# Side-chain changes in a minibinder against an ArsR-type helix-turn-helix protein

A methionine on one of the target's helices lay directly beneath the binder's fourth helix, in a site that combined hydrophobic side chains with serines and aspartates. The target was an HTH arsR-type domain-containing protein from Actinomycetes, and the binder was a helical miniprotein of 67 residues. All structures and binding outcomes described here were computed, not measured.

Target sequence: MFATHRTSNLVRVRHQDVDPPVDQLRLTEVMAALSDPLRVGLVRLLADGVERNFGEFDAPVAKSTLSHHLRTLRAAGVTSSRNEGTRCFIRLRRDDLAARFPDLLDAVLASAVDDAVGDHVRLRSGEPGQCDPPG

Starting binder: RDRVYAAVRQFGVPPEDYEDVYRVAERWMARGPGMAAFYDRFLGDDLEAARAFTQLLYSFVRRLKAR

Structure prediction before any mutation:
């Protein structure tokens, strides 16, 4: 088992938890992942390079919908995720995207700022799961 | 080139939105040589990439109009 640890990890592909290798990123999947205002908003919040916990994101959708959007970004290779206990941490794969698709993410982010795309996605102040907005 | 208009028509963008999609594309093309290279592929023979790029551009136009 010890000599095959790396082999087991490399051979065994787990689609649900796999960050795609940088050389397997597909332009069309990245573009599709960025073609949603909520996902653009998530990417904007990650653009400073700070790793964020899932609970830090506040958007006007159910948590299951938010989780689906993050899985879409991960599957396309726009973000990567790691688990630490029960917490899921997300980061933007900015350098990988720049290496494969130069200038694309920067163009998307610049237009998103200029045109307020994704402004409805925000970071929570302090507490994951602060949930009930006034009605 | 008028190929942007042909591509956006082919992929279902309504005619009233053509100019707005073109302006977003023009801004993105001006970002640098990597984006210019993607723009050349958008206008070339790669229909899968052209469709994806058109839908991406249009998602920004729709966001502006949804306001």
């Amino acid at each position: 088992m010890f000599a095959t640890h790396r082999t087991s990890n490399l051979v065994r592909v787990r689609h649900q938890d796999v960050d795609p290798p940088v050389d397997q990123l597909r332009l069309t999947e990245v573009m599709a992942a960025l073609s949603d205002p909520l996902r653009v908003g998530l990417v904007r919040l990650l653009a400073d390079g700070v790793e964020r916990n899932f609970g830090e994101f506040d958007a006007p959708v159910a948590k299951s919908t938010l989780s689906h959007h993050l899985r879409t970004l991960r599957a396309a290779g726009v973000t990567s995720s790691r688990n630490e206990g029960t917490r899921c941490f997300i980061r933007l794969r900015r350098d990988d995207l720049a290496a494969r698709f130069p200038d694309l993410l920067d163009a998307v982010l610049a237009s998103a700022v200029d045109d307020a795309v994704g402004d409805h996605v925000r970071l929570r102040s302090g507490e994951p799961g602060q949930c009930d907005p006034p009605g | 080139r008028d190929r942007v208009y042909a591509a956006v028509r082919q992929f279902g963008v309504p005619p009233e939105d053509y100019e707005d999609v073109y302006r977003v594309a023009e801004r993105w093309m001006a970002r640098g040589p990597g984006m210019a290279a993607f723009y050349d592929r958008f206008l070339g023979d790669d229909l899968e990439a052209a469709r994806a790029f058109t839908q991406l551009l249009y998602s920004f136009v729709r966001r502006l109009k949804a306001r």

In the starting model, binder helix 4 ran from target T28 and M31 past S35 to a hydrophobic patch around V108 and V117, where it placed F60. Helix 3 brought M35 against target D103 and L104, while helix 2 set W28 beside target A107, V108 and S111. Each trial was built on the best design so far, called the parent, and compared with it.

## Trial 1: M35R

M35R, in binder helix 3, was strongly disfavored by the calculation. The methionine had rested against target D103 and L104, with a hydrogen bond from its backbone to D103. The arginine variant could not be placed reliably on the target, so its contacts were unknown. A charged group was probably a poor substitute beside the target leucine, even with an aspartate nearby. The starting design remained the parent.

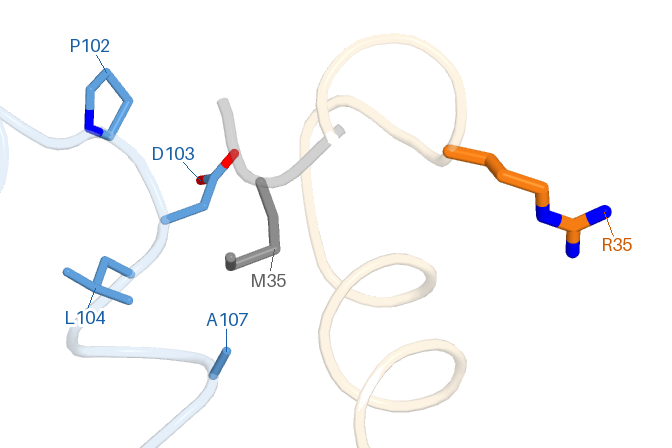
M35R laid onto the parent's pose, with the old side chain in gray, the new one in orange and target P102, D103, L104 and A107 in blue. Only one of the repeated predictions is pictured each time, with dashes for its possible hydrogen bonds; the text counts only contacts that most of the models share.

## Trial 2: R27D

Predicted binding was weaker with R27D in helix 2, and the change was dropped. The arginine had formed a salt bridge with target D115, and the variant gave no dependable bound model. Reversing the charge would remove that attraction and could put two carboxylates near each other, so repulsion was a plausible cause.

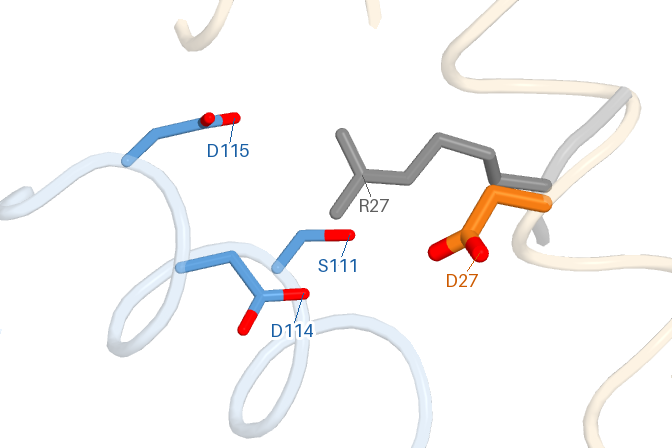
R27D with target S111, D114 and D115.

## Trial 3: F38L and A49V

Together, F38L in helix 3 and A49V in helix 4 brought a large predicted gain. The phenylalanine had lain against target L27, F101 and L104, whereas the leucine met target M31. The alanine had only grazed target L27, T28 and M31, and the bulkier valine settled onto L27. The backbone hydrogen bond from binder M35 to target D103 was lost.

Shrinking one hydrophobic side chain while enlarging another may have seated the helices better, although neither change was tested alone. This variant became the parent.

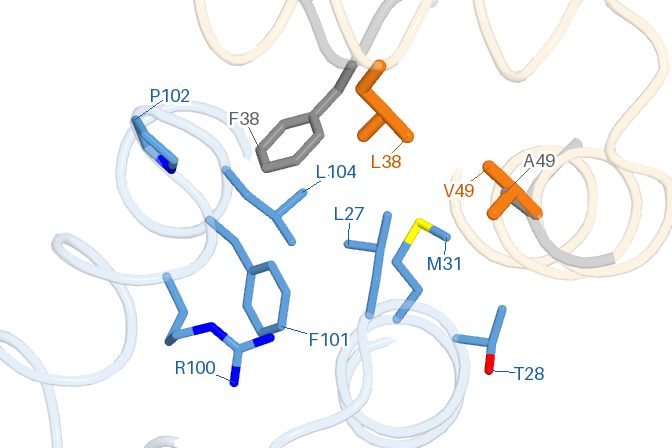
F38L and A49V with target L27, T28, M31, F101 and L104.

## Trial 4: M35L and R41W

Pairing M35L with R41W, both in helix 3, made predicted binding much weaker. Leucine kept the methionine's contacts with target D103 and L104 but not the one with A107. Tryptophan leaned on target L27, which the arginine had hardly reached. The branched leucine may have lacked reach, or the indole may have been too bulky. The trial could not separate these possibilities, and neither change was kept.

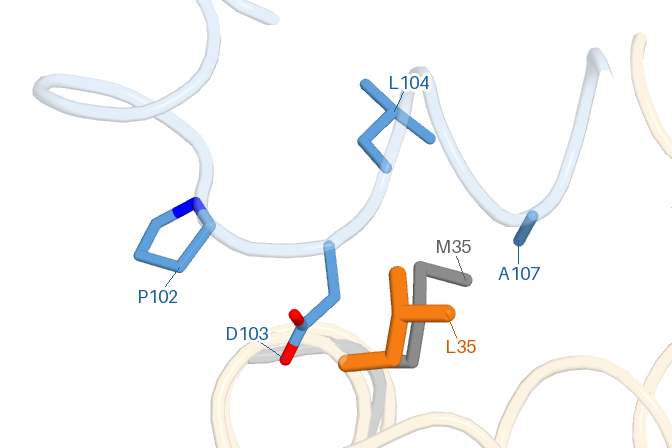
M35L with target P102, D103, L104 and A107.

## Trial 5: R27H and F60Y

R27H with F60Y left predicted binding essentially unchanged. Histidine gave up the salt bridge to target D115 and merely brushed S111. Tyrosine made hydrogen bonds to target D115 and the backbone of S111 and A112, and stayed against V117, but lost the phenylalanine's contact with V108. Elsewhere, binder M35 regained its backbone hydrogen bond to target D103, and binder W28 no longer rested on target S111. The new polar contacts may simply have offset what was lost. The parent stayed as it was.

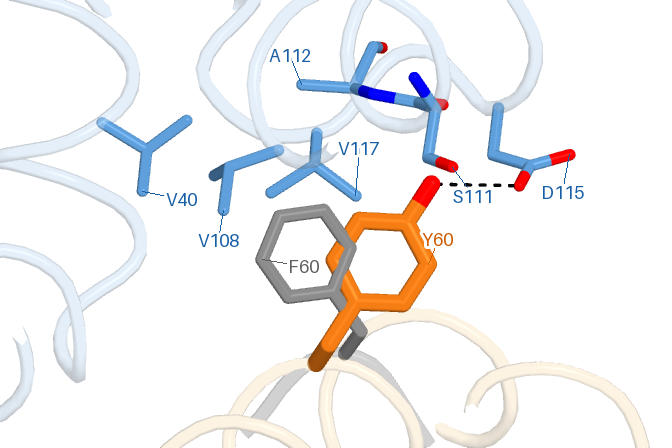
F60Y with target V40, V108, S111, A112, D115 and V117.

## Trial 6: L64A

The calculation was indifferent to L64A, near the end of helix 4. Leucine had lain against target D115, and alanine scarcely reached it. An aliphatic side chain offers little to a carboxylate, which may be why the contact was dispensable. The parent kept its leucine.

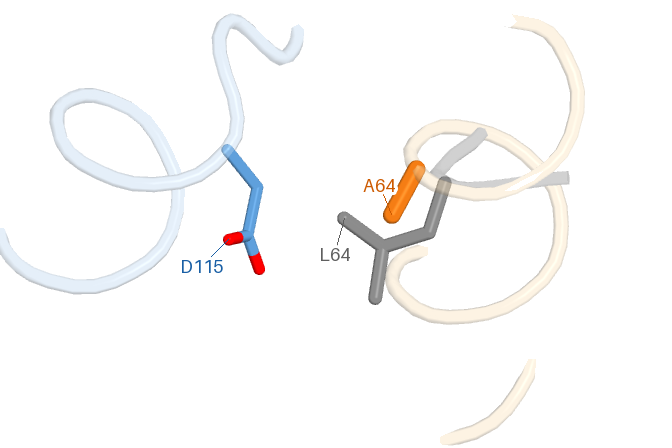
L64A with target D115.

## Trial 7: E48D and R63K

E48D and R63K, toward opposite ends of helix 4, gave neither a predicted gain nor a loss. Aspartate skimmed target T28 just as glutamate had, while lysine lost the arginine's contact with target V117 and found no stable replacement. Both changes preserved charge, and the lost contact apparently contributed little overall. Neither was carried forward.

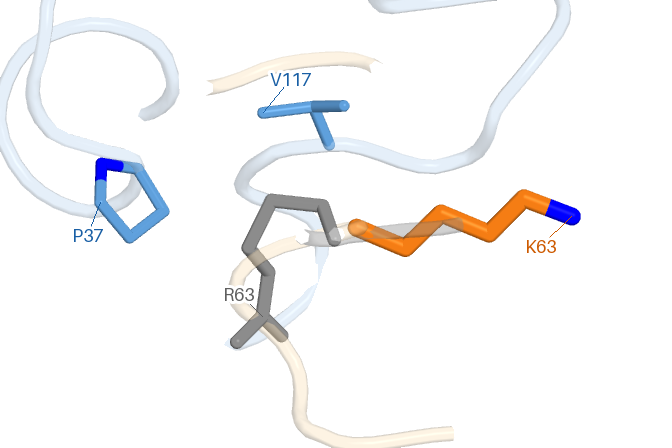
R63K with target P37 and V117.

## Trial 8: R31K and L64S

With R31K in helix 2 and L64S in helix 4, predicted binding stayed about level. Lysine lay on target A107 as arginine had, presumably through the aliphatic stem that the two share. Serine let go of target D115, in keeping with the earlier tolerance of alanine at binder position 64. The parent was retained.

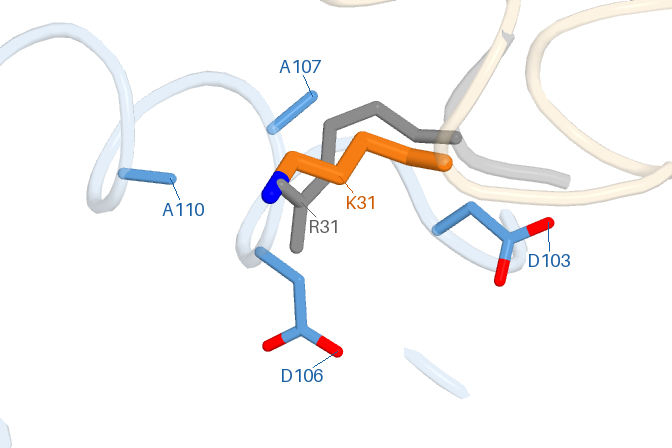
R31K with target D103, D106, A107 and A110.

## Trial 9: M35V and F60I

The combination of M35V and F60I was disfavored by the calculation and set aside. Valine still touched target D103 but lost L104 and A107. Isoleucine held only target S111, where phenylalanine had also covered V108, A112 and V117. Binder L38 picked up target L27 and L104, and binder L56 picked up target V108, without making up the difference. Both replacements were shorter and branched at the beta carbon, so either could have left hydrophobic surface poorly covered.

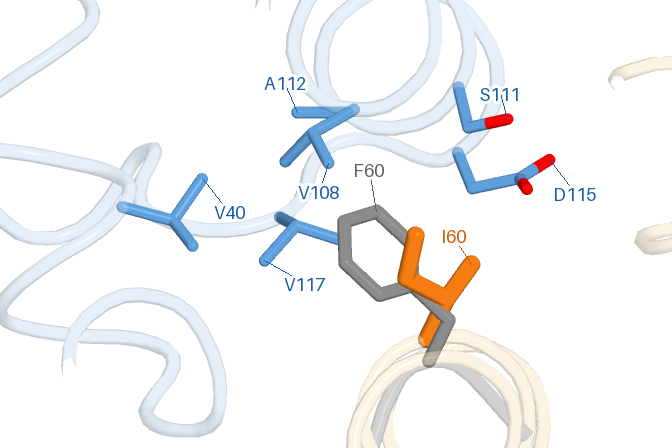
F60I with target V40, V108, S111, A112, D115 and V117.

## Trial 10: R62L

R62L made no appreciable difference to predicted binding. Although the position was on helix 4, neither arginine nor leucine made lasting contact with the target. The added hydrophobic surface apparently had no partner there, and the change was not kept.

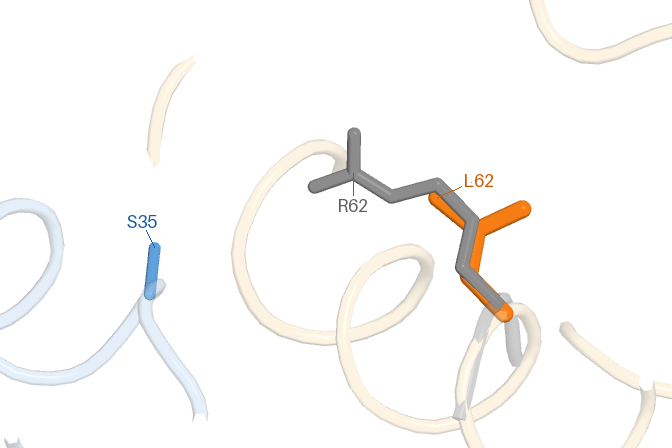
R62L with target S35.

## Trial 11: E48T and F53I

A large predicted loss followed E48T and F53I in helix 4, and both were discarded. Threonine sat more firmly on target T28 than glutamate had, isoleucine retained the phenylalanine's contact with target M31, and binder L38 gained target L27. These contacts did not explain the result. Aromatic rings often interact well with methionine sulfur, so losing the ring may have mattered, but a cost from the threonine could not be excluded.

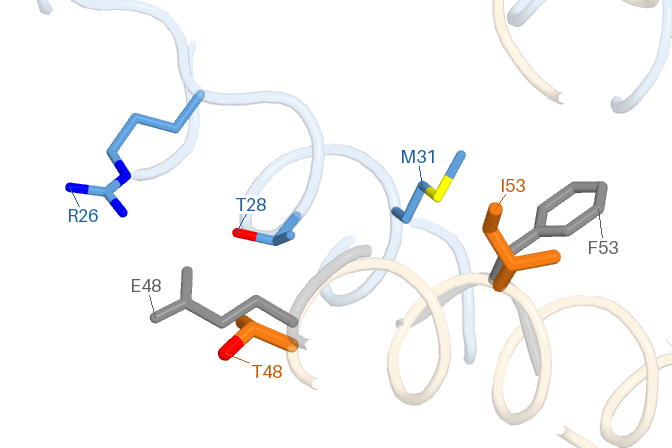
F53I and E48T with target R26, T28 and M31.

## Trial 12: S59Q

S59Q, in helix 4, weakened predicted binding. Serine had sat against target S35. Glutamine extended that contact to D36 and made hydrogen bonds to the target backbone at L34 and D36, so the contacts alone would have suggested an improvement. Ordering a longer side chain and stripping water from its amide may have cost more than those bonds returned. Serine stayed in the parent.

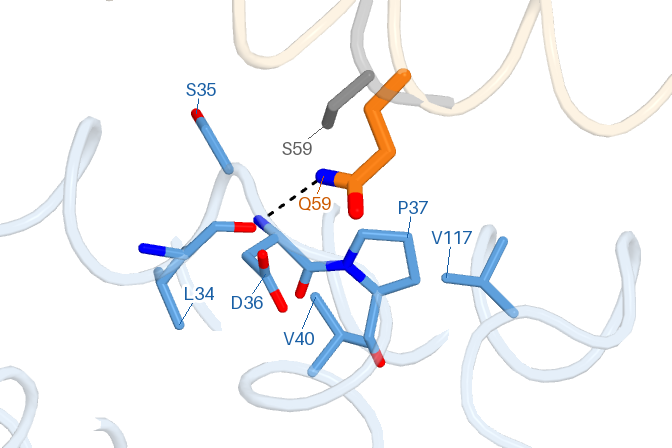
S59Q with target L34, S35, D36, P37, V40 and V117.

## Trial 13: G32S

The calculation disfavored G32S, in the loop between binder helices 2 and 3. Glycine had made only a glancing contact with target D103, whereas serine pressed against it and formed a hydrogen bond. The added contact again failed to account for the outcome. Glycine allows backbone angles that strain other residues, and this turn may have needed that freedom. The change was dropped.

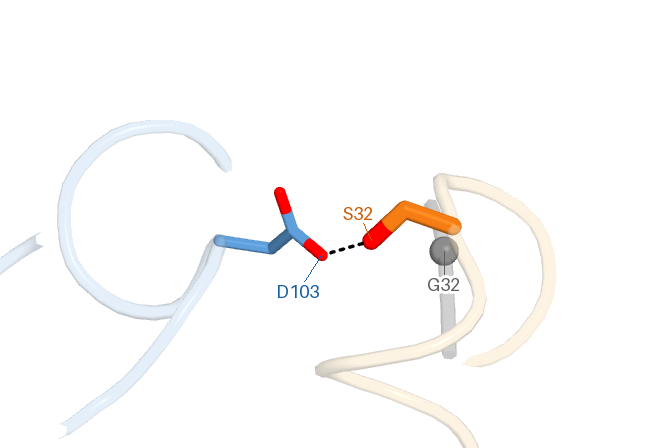
G32S with target D103.

## Trial 14: R63A

Predicted binding was stronger with R63A, late in helix 4. Arginine and alanine both contacted target V117, so no new partner at this position explained the gain. A methyl group may have been enough for that nonpolar surface, without the cost of confining a long, charged side chain, and alanine also suits a helix. The variant became the parent, carrying R63A along with F38L and A49V.

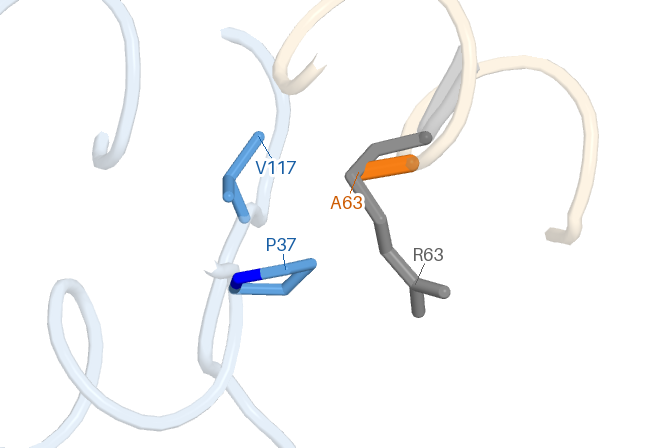
R63A with target P37 and V117.

## Trial 15: F53L

F53L produced a predicted loss and was not kept. Leucine still met target M31, as isoleucine had in trial 11, but this time binder position 53 was changed alone. The result suggested that the broad aromatic face fitted the target methionine better than a smaller aliphatic group did.

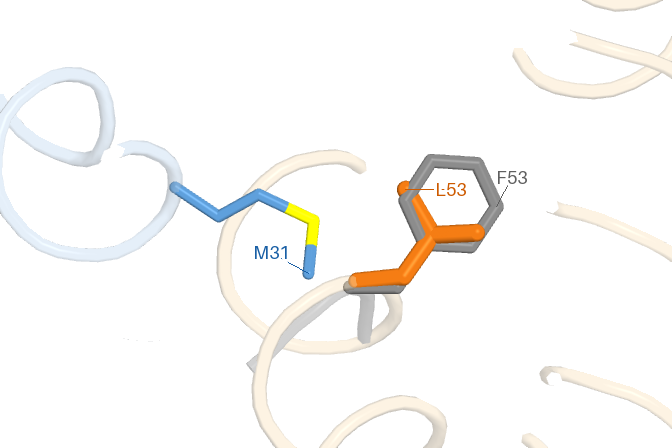
F53L with target M31.

## Trial 16: A52R and A63L

A52R with A63L, both in helix 4, was heavily disfavored by the calculation. Arginine kept the alanine's contacts with target T28 and M31 and added A32, while leucine reached target P37 as well as V117. Binder E48 came to rest on target T28, but binder F60 lost target V40. Extra bulk at either position may have shifted the helix from its preferred seat, and the new charge beside target M31 was another possible cost. Both alanines stayed.

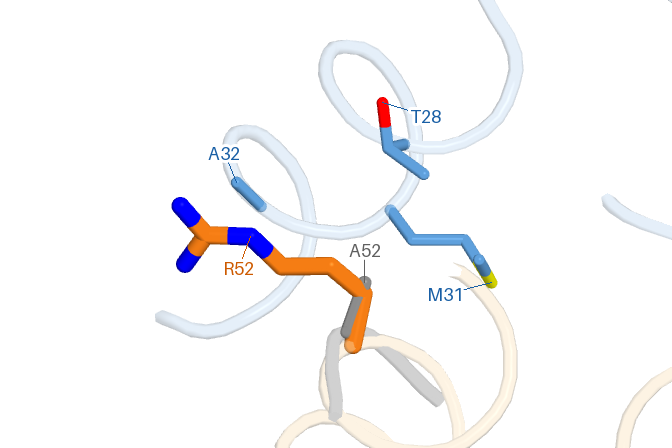
A52R with target T28, M31 and A32.

## Trial 17: F60N

Predicted binding was far weaker after F60N. In the parent, the ring spanned target V40, V108, S111, A112 and V117, whereas asparagine only brushed S111 and V117. A small polar amide probably could not cover this valine-rich patch. That reading fitted the paired trials, in which the tyrosine variant held level and the isoleucine variant fell behind. Phenylalanine was retained.

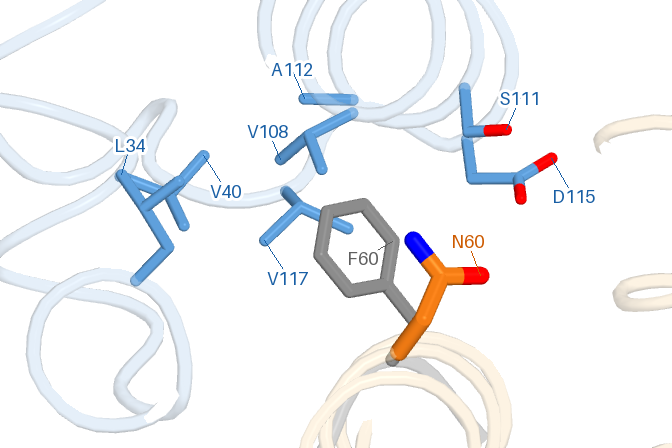
F60N with target V40, V108, S111, A112 and V117.

## Trial 18: R31M

R31M, in binder helix 2, was neither favored nor disfavored by the calculation. The new methionine rested on target A107, as arginine and lysine had. A long side chain therefore seemed sufficient there, with or without a positive charge. The parent kept its arginine.

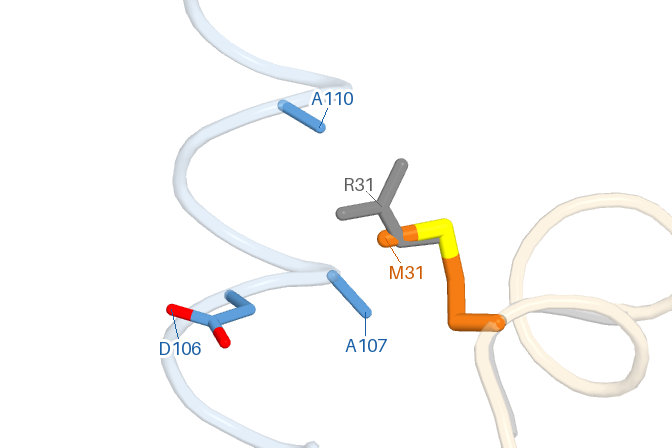
Binder R31M with target D106, A107 and A110.

## Trial 19: V24L

V24L, in helix 2, gave a predicted gain and was kept. Valine had made no persistent contact with the target, and leucine just reached target S111. So light a touch hardly explained the improvement. Leucine is the better helix former and may also have filled space within the binder, steadying the helix that carried W28.

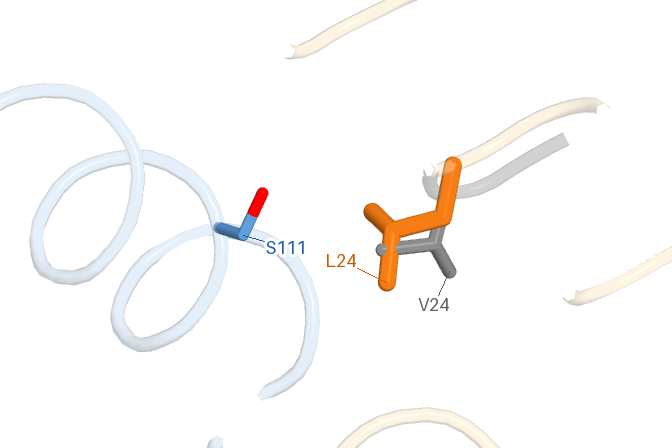
V24L with target S111.

## The design carrying V24L, F38L, A49V and R63A

The variant from trial 19 ranked highest in the series, and its predicted binding was much stronger than that of the starting design.

Final binder: RDRVYAAVRQFGVPPEDYEDVYRLAERWMARGPGMAALYDRFLGDDLEVARAFTQLLYSFVRALKAR

Its interface was modelled with confidence. Helix 4 stretched from target L27 to V117, with helices 2 and 3 covering the target segment from D103 to S111. Hydrogen bonds joined binder W28 to target S111, the backbone of binder G34 to target D103, the backbone of binder L56 to target S35, and binder R67 to the backbone of target D115.

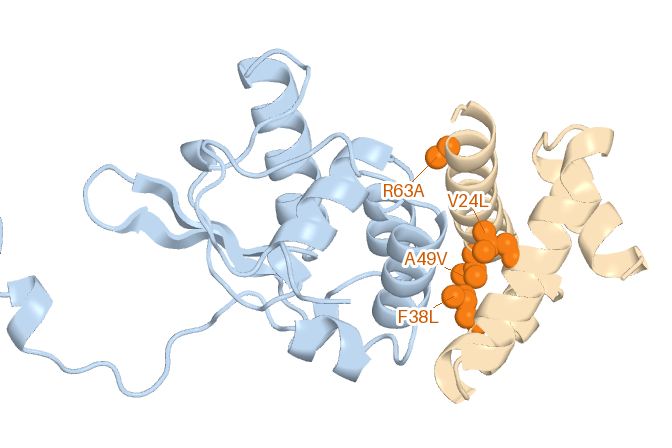
The whole final complex, with the target in pale blue, the binder in pale orange and the side chains changed by V24L, F38L, A49V and R63A as orange spheres.

## What the target wanted from a binder

The predictions favored closely fitted hydrophobic side chains in two regions. Around target L27 and M31, that meant an aromatic ring at binder position 53 and the pairing of leucine at 38 with valine at 49. Around target V40, V108 and V117, it meant an aromatic ring at binder position 60. Methionine remained the preferred residue at binder position 35, beside target L104 and A107, although only its replacement by arginine was tested alone. Binder W28 and L56 also lay in the interface but were never varied.

Elsewhere on the binder, the predictions favored leucine at 24 and small residues at several positions: glycine at 32, serine at 59, alanine at 63 and, less certainly, alanine at 52. Binder positions 31, 62 and 64 tolerated the replacements tried. The calculations argued against an acid at binder position 27 facing target D115, arginine at binder position 35, and removal of the ring at 53 or 60. They also argued against enlarging binder residue 32 or 59 into a hydrogen-bonding partner, since in both places the new bonds came with weaker predicted binding.